# Interface mutations in a minibinder against a Catenulispora TetR-like protein

The target, a TetR-like C-terminal domain-containing protein from Catenulispora: TIPDPFTALVAELTDFQRGVSRPGRLSLVGTMLQENTDPQVQQRYQARVIHPRRHRITAILQAAQALGQIDHDADLTLAVPMCTGTWYGRALAGDPIPTDWPTRTATLVWRALGGEAREAQS

The starting 86-residue minibinder: RKKKKRSLDRLADFMYDAIDNMFDDVGLEDDKLYKEIRSKFRRKIKEARDNAGSDDEFFDAFLEVIEELMDFLEEYAEEREEEEDQ

Folding the sequences together gives this model.
Amino acid sequence: TIPDPFTALVAELTDFQRGVSRPGRLSLVGTMLQENTDPQVQQRYQARVIHPRRHRITAILQAAQALGQIDHDADLTLAVPMCTGTWYGRALAGDPIPTDWPTRTATLVWRALGGEAREAQS
Amino acid sequence: RKKKKRSLDRLADFMYDAIDNMFDDVGLEDDKLYKEIRSKFRRKIKEARDNAGSDDEFFDAFLEVIEELMDFLEEYAEEREEEEDQ
């Protein structure tokens, strides 16, 4: 079980930010989005890199639902990609990504899903 | 066997391009160093291809090579920062 889903989400997004900021990683992500990239390459990358994180975020948000911290009928299909999507949106725009992006994103996601802002435990 | 060989060749071509794109994105200024490191990591991909028994094994090995390359690029960047601070 996940007794503190908000803190778990902040930790997951912190790890995401660390990983995606490594030199060359964003270039690799961009290659996976190209129309001419072999779908079998895309699928293998998704299975090994993308889907495991999305599954962990899903589990975190499901725990929040079970604890009543966000709406029990919240749309997790879209909420999960919202968690990492703000990073990519700012990167695409050339905007700086704040060091507190994980907490600010988790806070926005909670509000969007009917919850109240919480303080992450570090 | 024939299908497996063709798949490994396509994966290898993709992986070589991915390595090249990562180097282009980082922009190593030392031409000699760039060529040496690029050749080293492309050779690692070739060895992974030669040793892989399946596309999945090759792709797993590719991700390990990528992690190693990112480790190198991080260490290189740190060394340059230390030199500039002196």

The target site was rich in arginine. Loop residues Arg22, Pro23 and Gly24 adjoined a helical stretch bearing Arg25, Ser27, Leu28, Thr31 and Met32, while another stretch presented Val41, Arg44, Tyr45, Arg48 and Val49. The binder met this surface with helices 1 and 3, the latter supplying acidic partners for the arginines.

All structures and effects on binding were computed, and none was tested experimentally. Each candidate was made by mutating the incumbent, the best binder so far, and its mutations were carried forward only if it ranked higher.

## The arginine pairs and helix 3

Candidate 1 combined D25S in helix 1 with M70E in helix 3. Asp25 had rested against target Ser27, and Met70 against target Arg22 and Arg25. The variant beat the starting design on predicted affinity and became the incumbent. Ser25 made little contact, while Glu70 took over from binder Glu67 in forming salt bridges with those arginines. A well-placed carboxylate probably suited this basic patch, although neither mutation was tested alone.

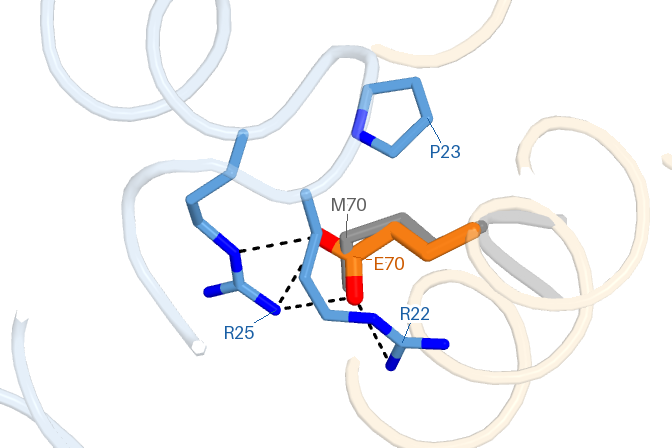
M70E beside target Arg22, Pro23 and Arg25, with the old side chain gray, the new one orange and target residues blue. Dashes in these pictures mark polar contacts in a single prediction; the discussion ignores those that don't recur across predictions.

Candidate 2 carried F59L and D60K in helix 3. Phe59 had packed against target Arg44, Tyr45 and Arg48, and Asp60 had paired with that last arginine. The mutations greatly weakened predicted binding, and no reliable pose emerged. Loss of the aromatic face and charge repulsion may both have contributed.

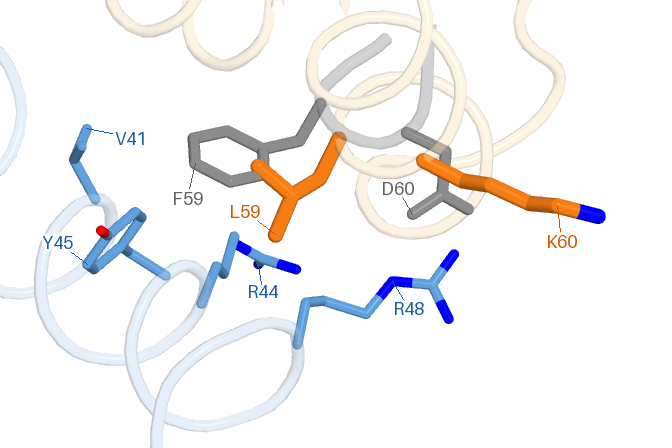
F59L and D60K with target Val41, Arg44, Tyr45 and Arg48.

Candidate 3 introduced S25D, L63M and E67D. Ser25 had grazed target Gly24 and Ser27; in helix 3, Leu63 had leaned on target Arg48 and Glu67 had brushed target Arg22. Modeled binding was weakened relative to the incumbent. Asp25 remained peripheral, Met63 moved to target Tyr45, and Asp67 paired with target Arg25. These contacts did not clearly explain the loss.

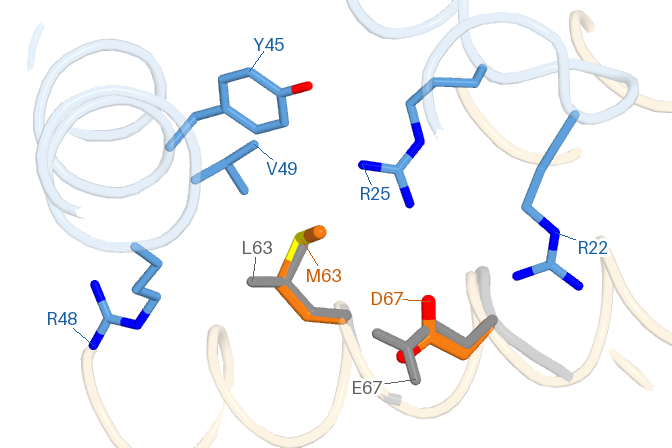
L63M and E67D with target Arg22, Arg25, Tyr45 and Arg48.

Candidate 4 joined I66L and E70Q in helix 3. Ile66 had lightly touched target Arg25 and Leu28, and Glu70 had bridged target Arg22 and Arg25. Against the incumbent, it lost on predicted affinity. Leu66 stayed marginal, and Gln70 hydrogen-bonded to the same arginines and the target Pro23 backbone. A neutral amide was probably a poor substitute for the charge.

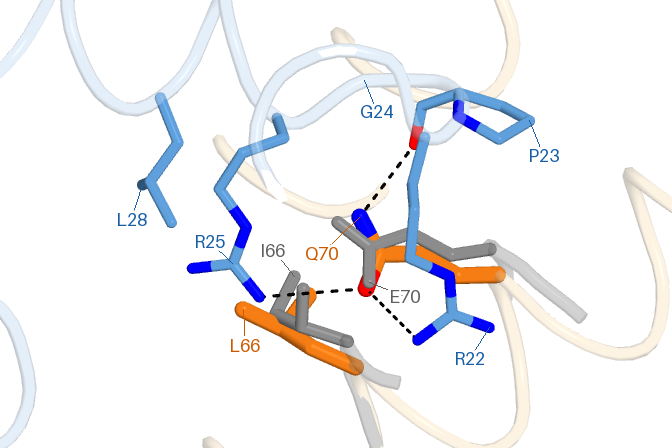
E70Q and I66L with target Arg22, Pro23, Arg25 and Leu28.

Candidate 5 comprised R10D in helix 1 and D60E and L73F in helix 3. Arg10 had skimmed target Asp38, Asp60 had paired with target Arg48, and Leu73 had covered target Pro23. The set weakened computed binding. Glu60 and Phe73 kept those partners, but Asp10 made no stable contact and binder Asp56 lost its salt bridge to target Arg48. The longer Glu60 may have disturbed the sharing of that arginine.

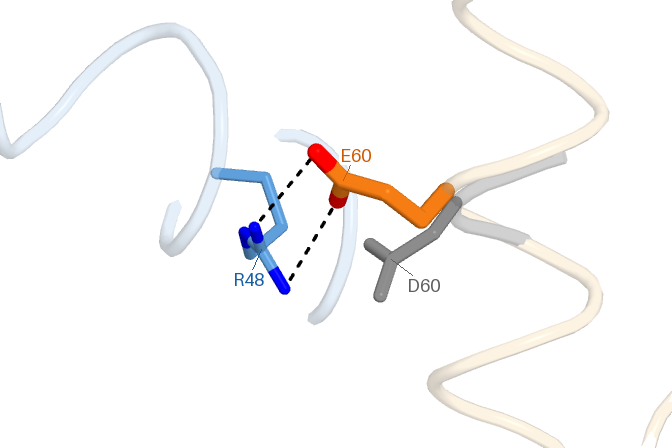
D60E beside target Arg48.

Candidate 6 carried L11K, E70K and E74D. Leu11 in helix 1 had grazed target Val41. Glu70 had paired with target Arg22 and Arg25, while Glu74, a turn away, had paired with target Arg22 and touched target Pro23. Binding was predicted to be weaker than the incumbent's. The pose shifted, with Lys11 bridging to target Asp38 and Asp74 to target Arg22 and Arg25. Repulsion between Lys70 and target Arg25, with salt bridges lost elsewhere, probably outweighed these gains.

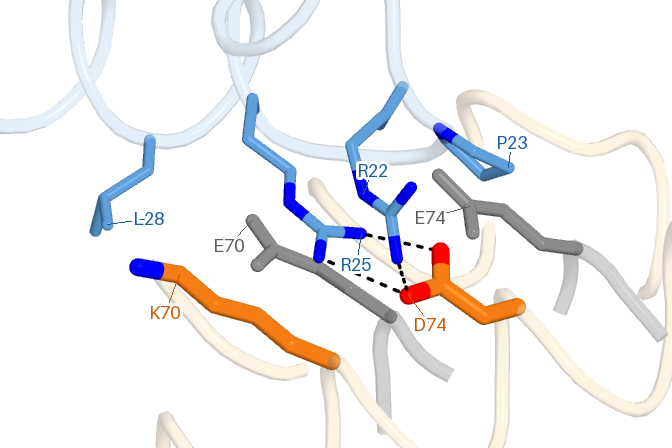
E70K and E74D with target Arg22, Pro23, Arg25 and Leu28.

Candidate 7 combined F59Y, E70M and L73W. Phe59 had lain against target Arg44, Tyr45 and Arg48, Glu70 against target Arg22 and Arg25, and Leu73 against target Pro23. It lost heavily on predicted affinity. Each replacement kept the same neighbors, although the salt bridges passed from position 70 back to binder Glu67. The missing charge and the bulkier side chains were plausible but inseparable causes.

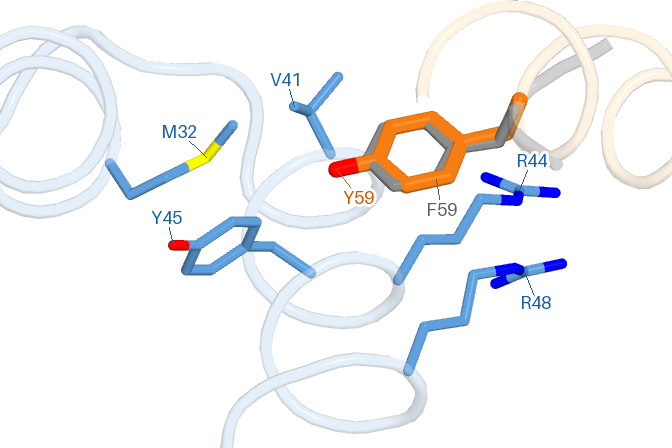
F59Y with target Met32, Val41, Arg44, Tyr45 and Arg48.

## The helix 1 face and neighboring helix 3 contacts

Candidate 8 placed F14L and M22K in helix 1. Phe14 had contacted target Thr31, Met32 and Val41, and Met22 had rested on target Gly24. The pair sharply weakened modeled binding. Leu14 retained only target Thr31, and Lys22 scarcely reached target Pro23. Reduced packing or a positive charge near the basic loop could have been responsible.

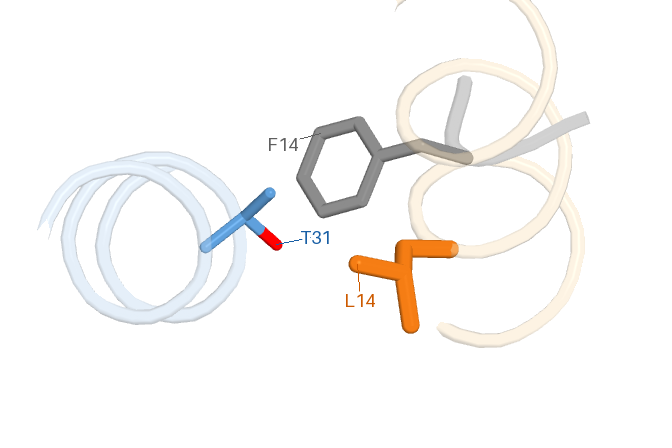
F14L beside target Thr31, with the old binder superimposed on the new pose.

Candidate 9 paired F59L with E70K, replacing the ring against target Arg44, Tyr45 and Arg48 and the acid beside target Arg22 and Arg25. Predicted binding was far weaker than the incumbent's, and the binder could not be placed confidently. As in candidate 2, a smaller residue 59 together with a charge reversal appeared poorly tolerated.

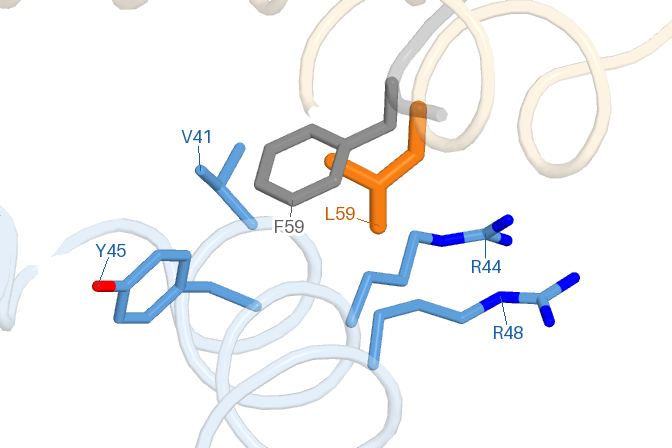
F59L with target Val41, Arg44, Tyr45 and Arg48.

Candidate 10 introduced F14S and L63M. Phe14 had covered target Thr31, Met32 and Val41, and Leu63 had met target Arg48. The variant roughly tied the incumbent on predicted affinity and was not retained. Ser14 touched target Thr37 and Val41 and hydrogen-bonded to the target Asp38 backbone, while Met63 met target Tyr45. New hydrogen bonds from binder Asn21 to target Ser27 and Thr31 may have helped offset the lost ring.

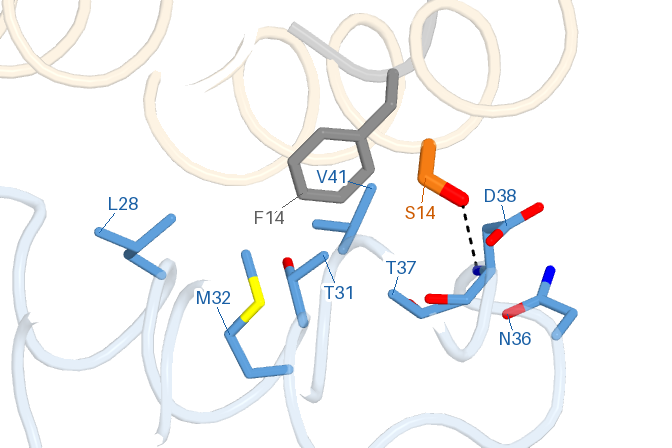
F14S with target Thr31, Met32, Thr37, Asp38 and Val41.

Candidate 11 carried F14E, E70Q and E74Q. Phe14 had occupied the patch around target Met32, and the glutamates had shared target Arg22, with Glu70 also reaching target Arg25. The mutations greatly weakened computed binding. Glu14 lay against target Thr37, Asp38 and Val41, Gln70 exchanged salt bridges for hydrogen bonds, and Gln74 kept only target Pro23. Neutralizing the acids was a likely cost, perhaps compounded by placing Glu14 beside an aspartate.

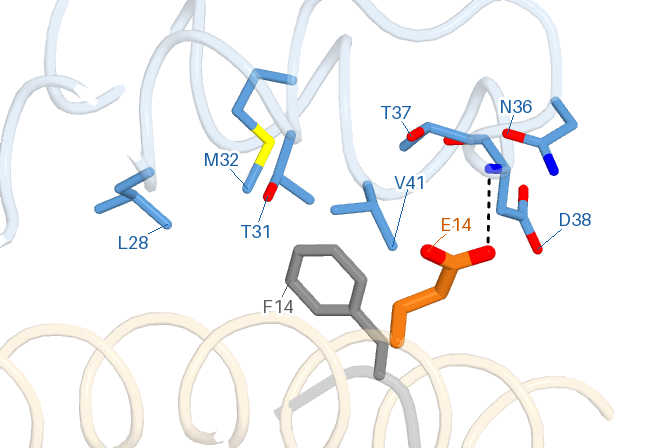
F14E with target Thr31, Met32, Thr37, Asp38 and Val41.

Candidate 12 altered helix 3 through D56Q, F62N and L63I. Asp56 had bridged target Arg44 and Arg48, Phe62 had brushed target Leu28, and Leu63 had leaned on target Arg48. Modeled binding fell far below the incumbent's, with no dependable pose. Possible causes included the lost charge and a helix destabilized by asparagine and β-branched isoleucine.

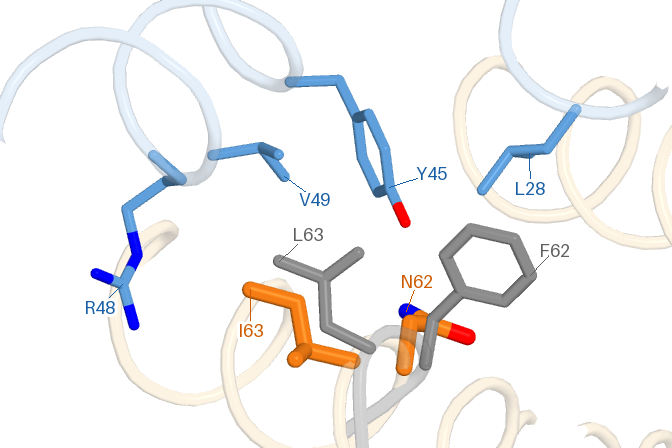
L63I and F62N with target Leu28, Tyr45, Arg48 and Val49.

## The Pro23 loop and the surface around Leu28

Candidate 13 combined M22H, V26T and E70R. In helix 1, Met22 had rested on target Gly24 and Val26 had skimmed target Pro23 and Gly24; Glu70 had paired with target Arg22 and Arg25. It lost by a wide margin on predicted affinity and gave no reliable pose. Arg70 was probably repelled by the target arginines, although the more polar helix 1 residues may also have mattered.

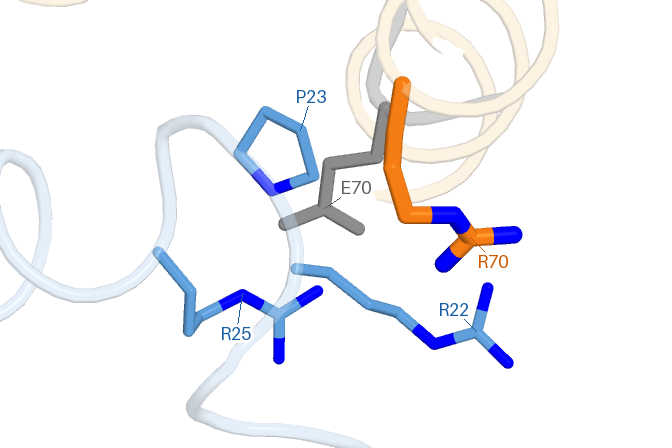
E70R with target Arg22, Pro23 and Arg25.

Candidate 14 introduced R1N at the amino terminus, D17R in helix 1 and A77L in helix 3. None of the old residues had made stable target contact. The mutations improved predicted binding, and this design became the incumbent. Asn1 stayed free, Arg17 grazed target Thr31, and Leu77 packed against target Pro23. Binder Ile66 also settled onto target Leu28, and binder Asn21 hydrogen-bonded to target Ser27 and Thr31. Extra nonpolar packing plausibly helped, but no mutation could be credited individually.

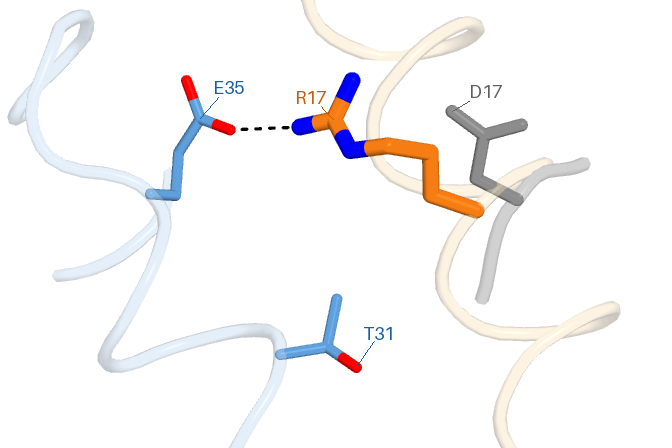
D17R with target Thr31 and Glu35.

Candidate 15 carried N21R and F59M. Asn21 in helix 1 had bonded to target Ser27 and Thr31, and Phe59 had contacted target Arg44, Tyr45 and Arg48. Computed binding was much weaker than the new incumbent's. Both replacements kept those partners, and Arg21 added a hydrogen bond to target Gln34, so the contacts left the loss unexplained. Flexible methionine may have fitted less well than a flat ring.

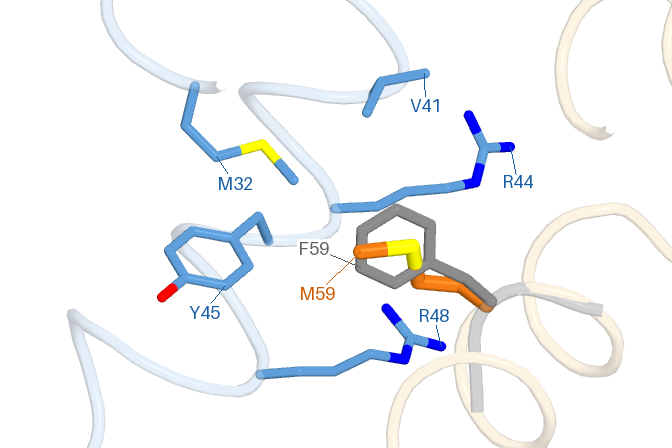
F59M with target Met32, Val41, Arg44, Tyr45 and Arg48.

Candidate 16 comprised I45V, L63M and E74A. Ile45 in helix 2 had made no lasting target contact, Leu63 had met target Arg48, and Glu74 had engaged target Arg22 and Pro23. Against the incumbent, it lost on predicted affinity. Val45 remained uninvolved, Met63 made only glancing contacts, and Ala74 kept only target Pro23. The lost salt bridge and looser packing were likely contributors.

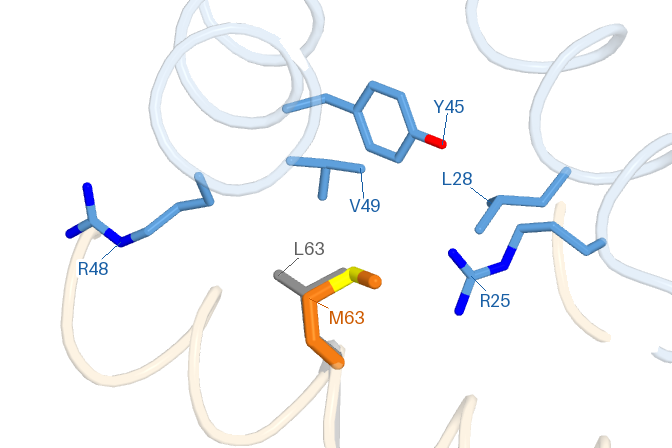
L63M with target Arg25, Leu28, Tyr45, Arg48 and Val49.

Candidate 17 joined F14S, A18I and I66V. Phe14 had covered target Thr31, Met32 and Val41, while target Leu28 had been grazed by Ala18 of helix 1 and contacted more fully by Ile66. The set had essentially no effect on predicted binding and was not kept. Ser14 and Val66 made little contact, but Ile18 packed against target Leu28 and Thr31, possibly compensating for them.

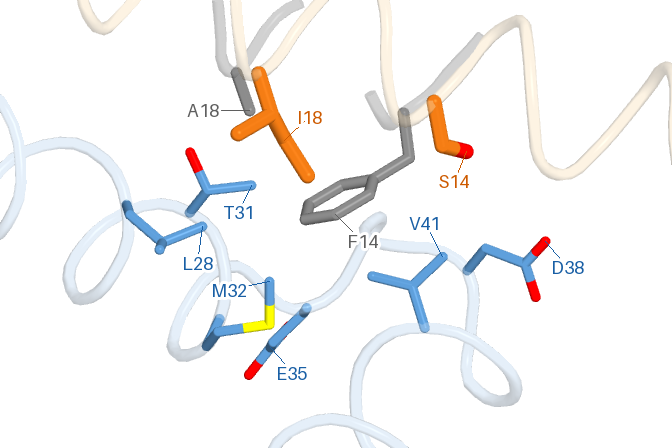
F14S and A18I with target Leu28, Thr31, Met32 and Val41.

Candidate 18 carried A18Y, L63I and L77I. Ala18 had brushed target Leu28, and the leucines had rested on target Arg48 and Pro23, respectively. Modeled binding was greatly weakened relative to the incumbent. Tyr18 met target Leu28 and bonded to the target Gly24 backbone, Ile63 only skimmed target Val49, and Ile77 kept target Pro23. Binder Asn21 lost its hydrogen bonds and binder Ile66 its packing, perhaps through crowding by the tyrosine.

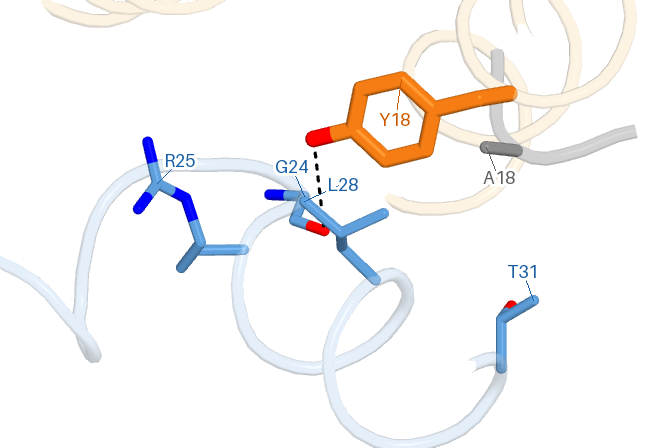
A18Y with target Gly24, Arg25, Leu28 and Thr31.

Candidate 19 combined F14M, L63R and D71T. Phe14 had contacted target Thr31, Met32 and Val41, Leu63 had met target Arg48, and Asp71 in helix 3 had paired with target Arg22. It lost heavily on predicted affinity. Met14 packed against target Met32, Thr37 and Val41, Arg63 hardly reached target Arg48 and Val49, and Thr71 replaced the salt bridge with a hydrogen bond. A less negative helix 3 probably matched the basic surface poorly.

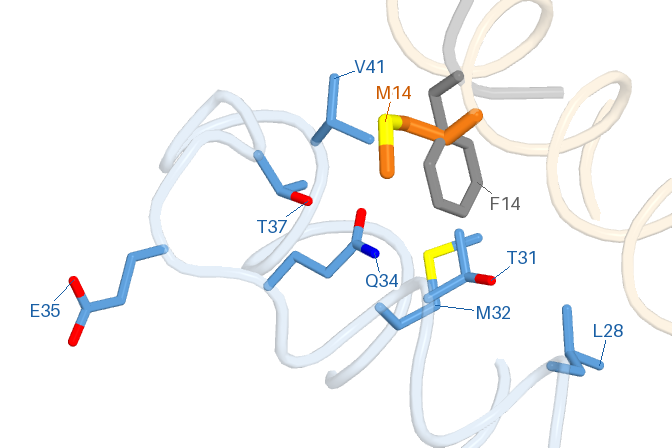
F14M with target Thr31, Met32, Thr37 and Val41.

## The whole interface

The best design was candidate 14, carrying R1N, D17R, D25S, M70E and A77L. It was predicted to bind far better than the starting design, with a confidently modeled interface.

Its sequence: NKKKKRSLDRLADFMYRAIDNMFDSVGLEDDKLYKEIRSKFRRKIKEARDNAGSDDEFFDAFLEVIEELEDFLEEYLEEREEEEDQ

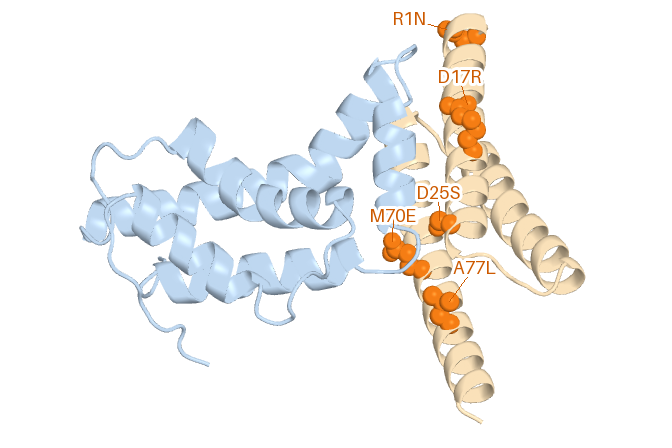
The final complex, with the target pale blue, the binder pale orange and side chains differing from the start as orange spheres.

The predictions favored an acidic helix 3, with binder Asp55, Asp56 and Asp60 facing target Arg44 and Arg48, and binder Glu70, Asp71 and Glu74 facing target Arg22 and Arg25. They also favored nonpolar packing: binder Phe59 against target Arg44, Tyr45 and Arg48, Leu63 against target Arg48, Ile66 against target Leu28, and Leu73 and Leu77 around target Pro23. On binder helix 1, Asn21 supplied hydrogen bonds and Met22 and Phe14 supplied packing, although serine was tolerated at position 14 alongside other mutations.

The predictions disfavored candidates that neutralized the helix 3 acids, put positive charge at binder position 60, 63 or 70, or replaced Phe59, even with tyrosine. Because mutations always came in groups, these preferences were inferences, strongest where the pattern recurred, as at positions 59 and 70.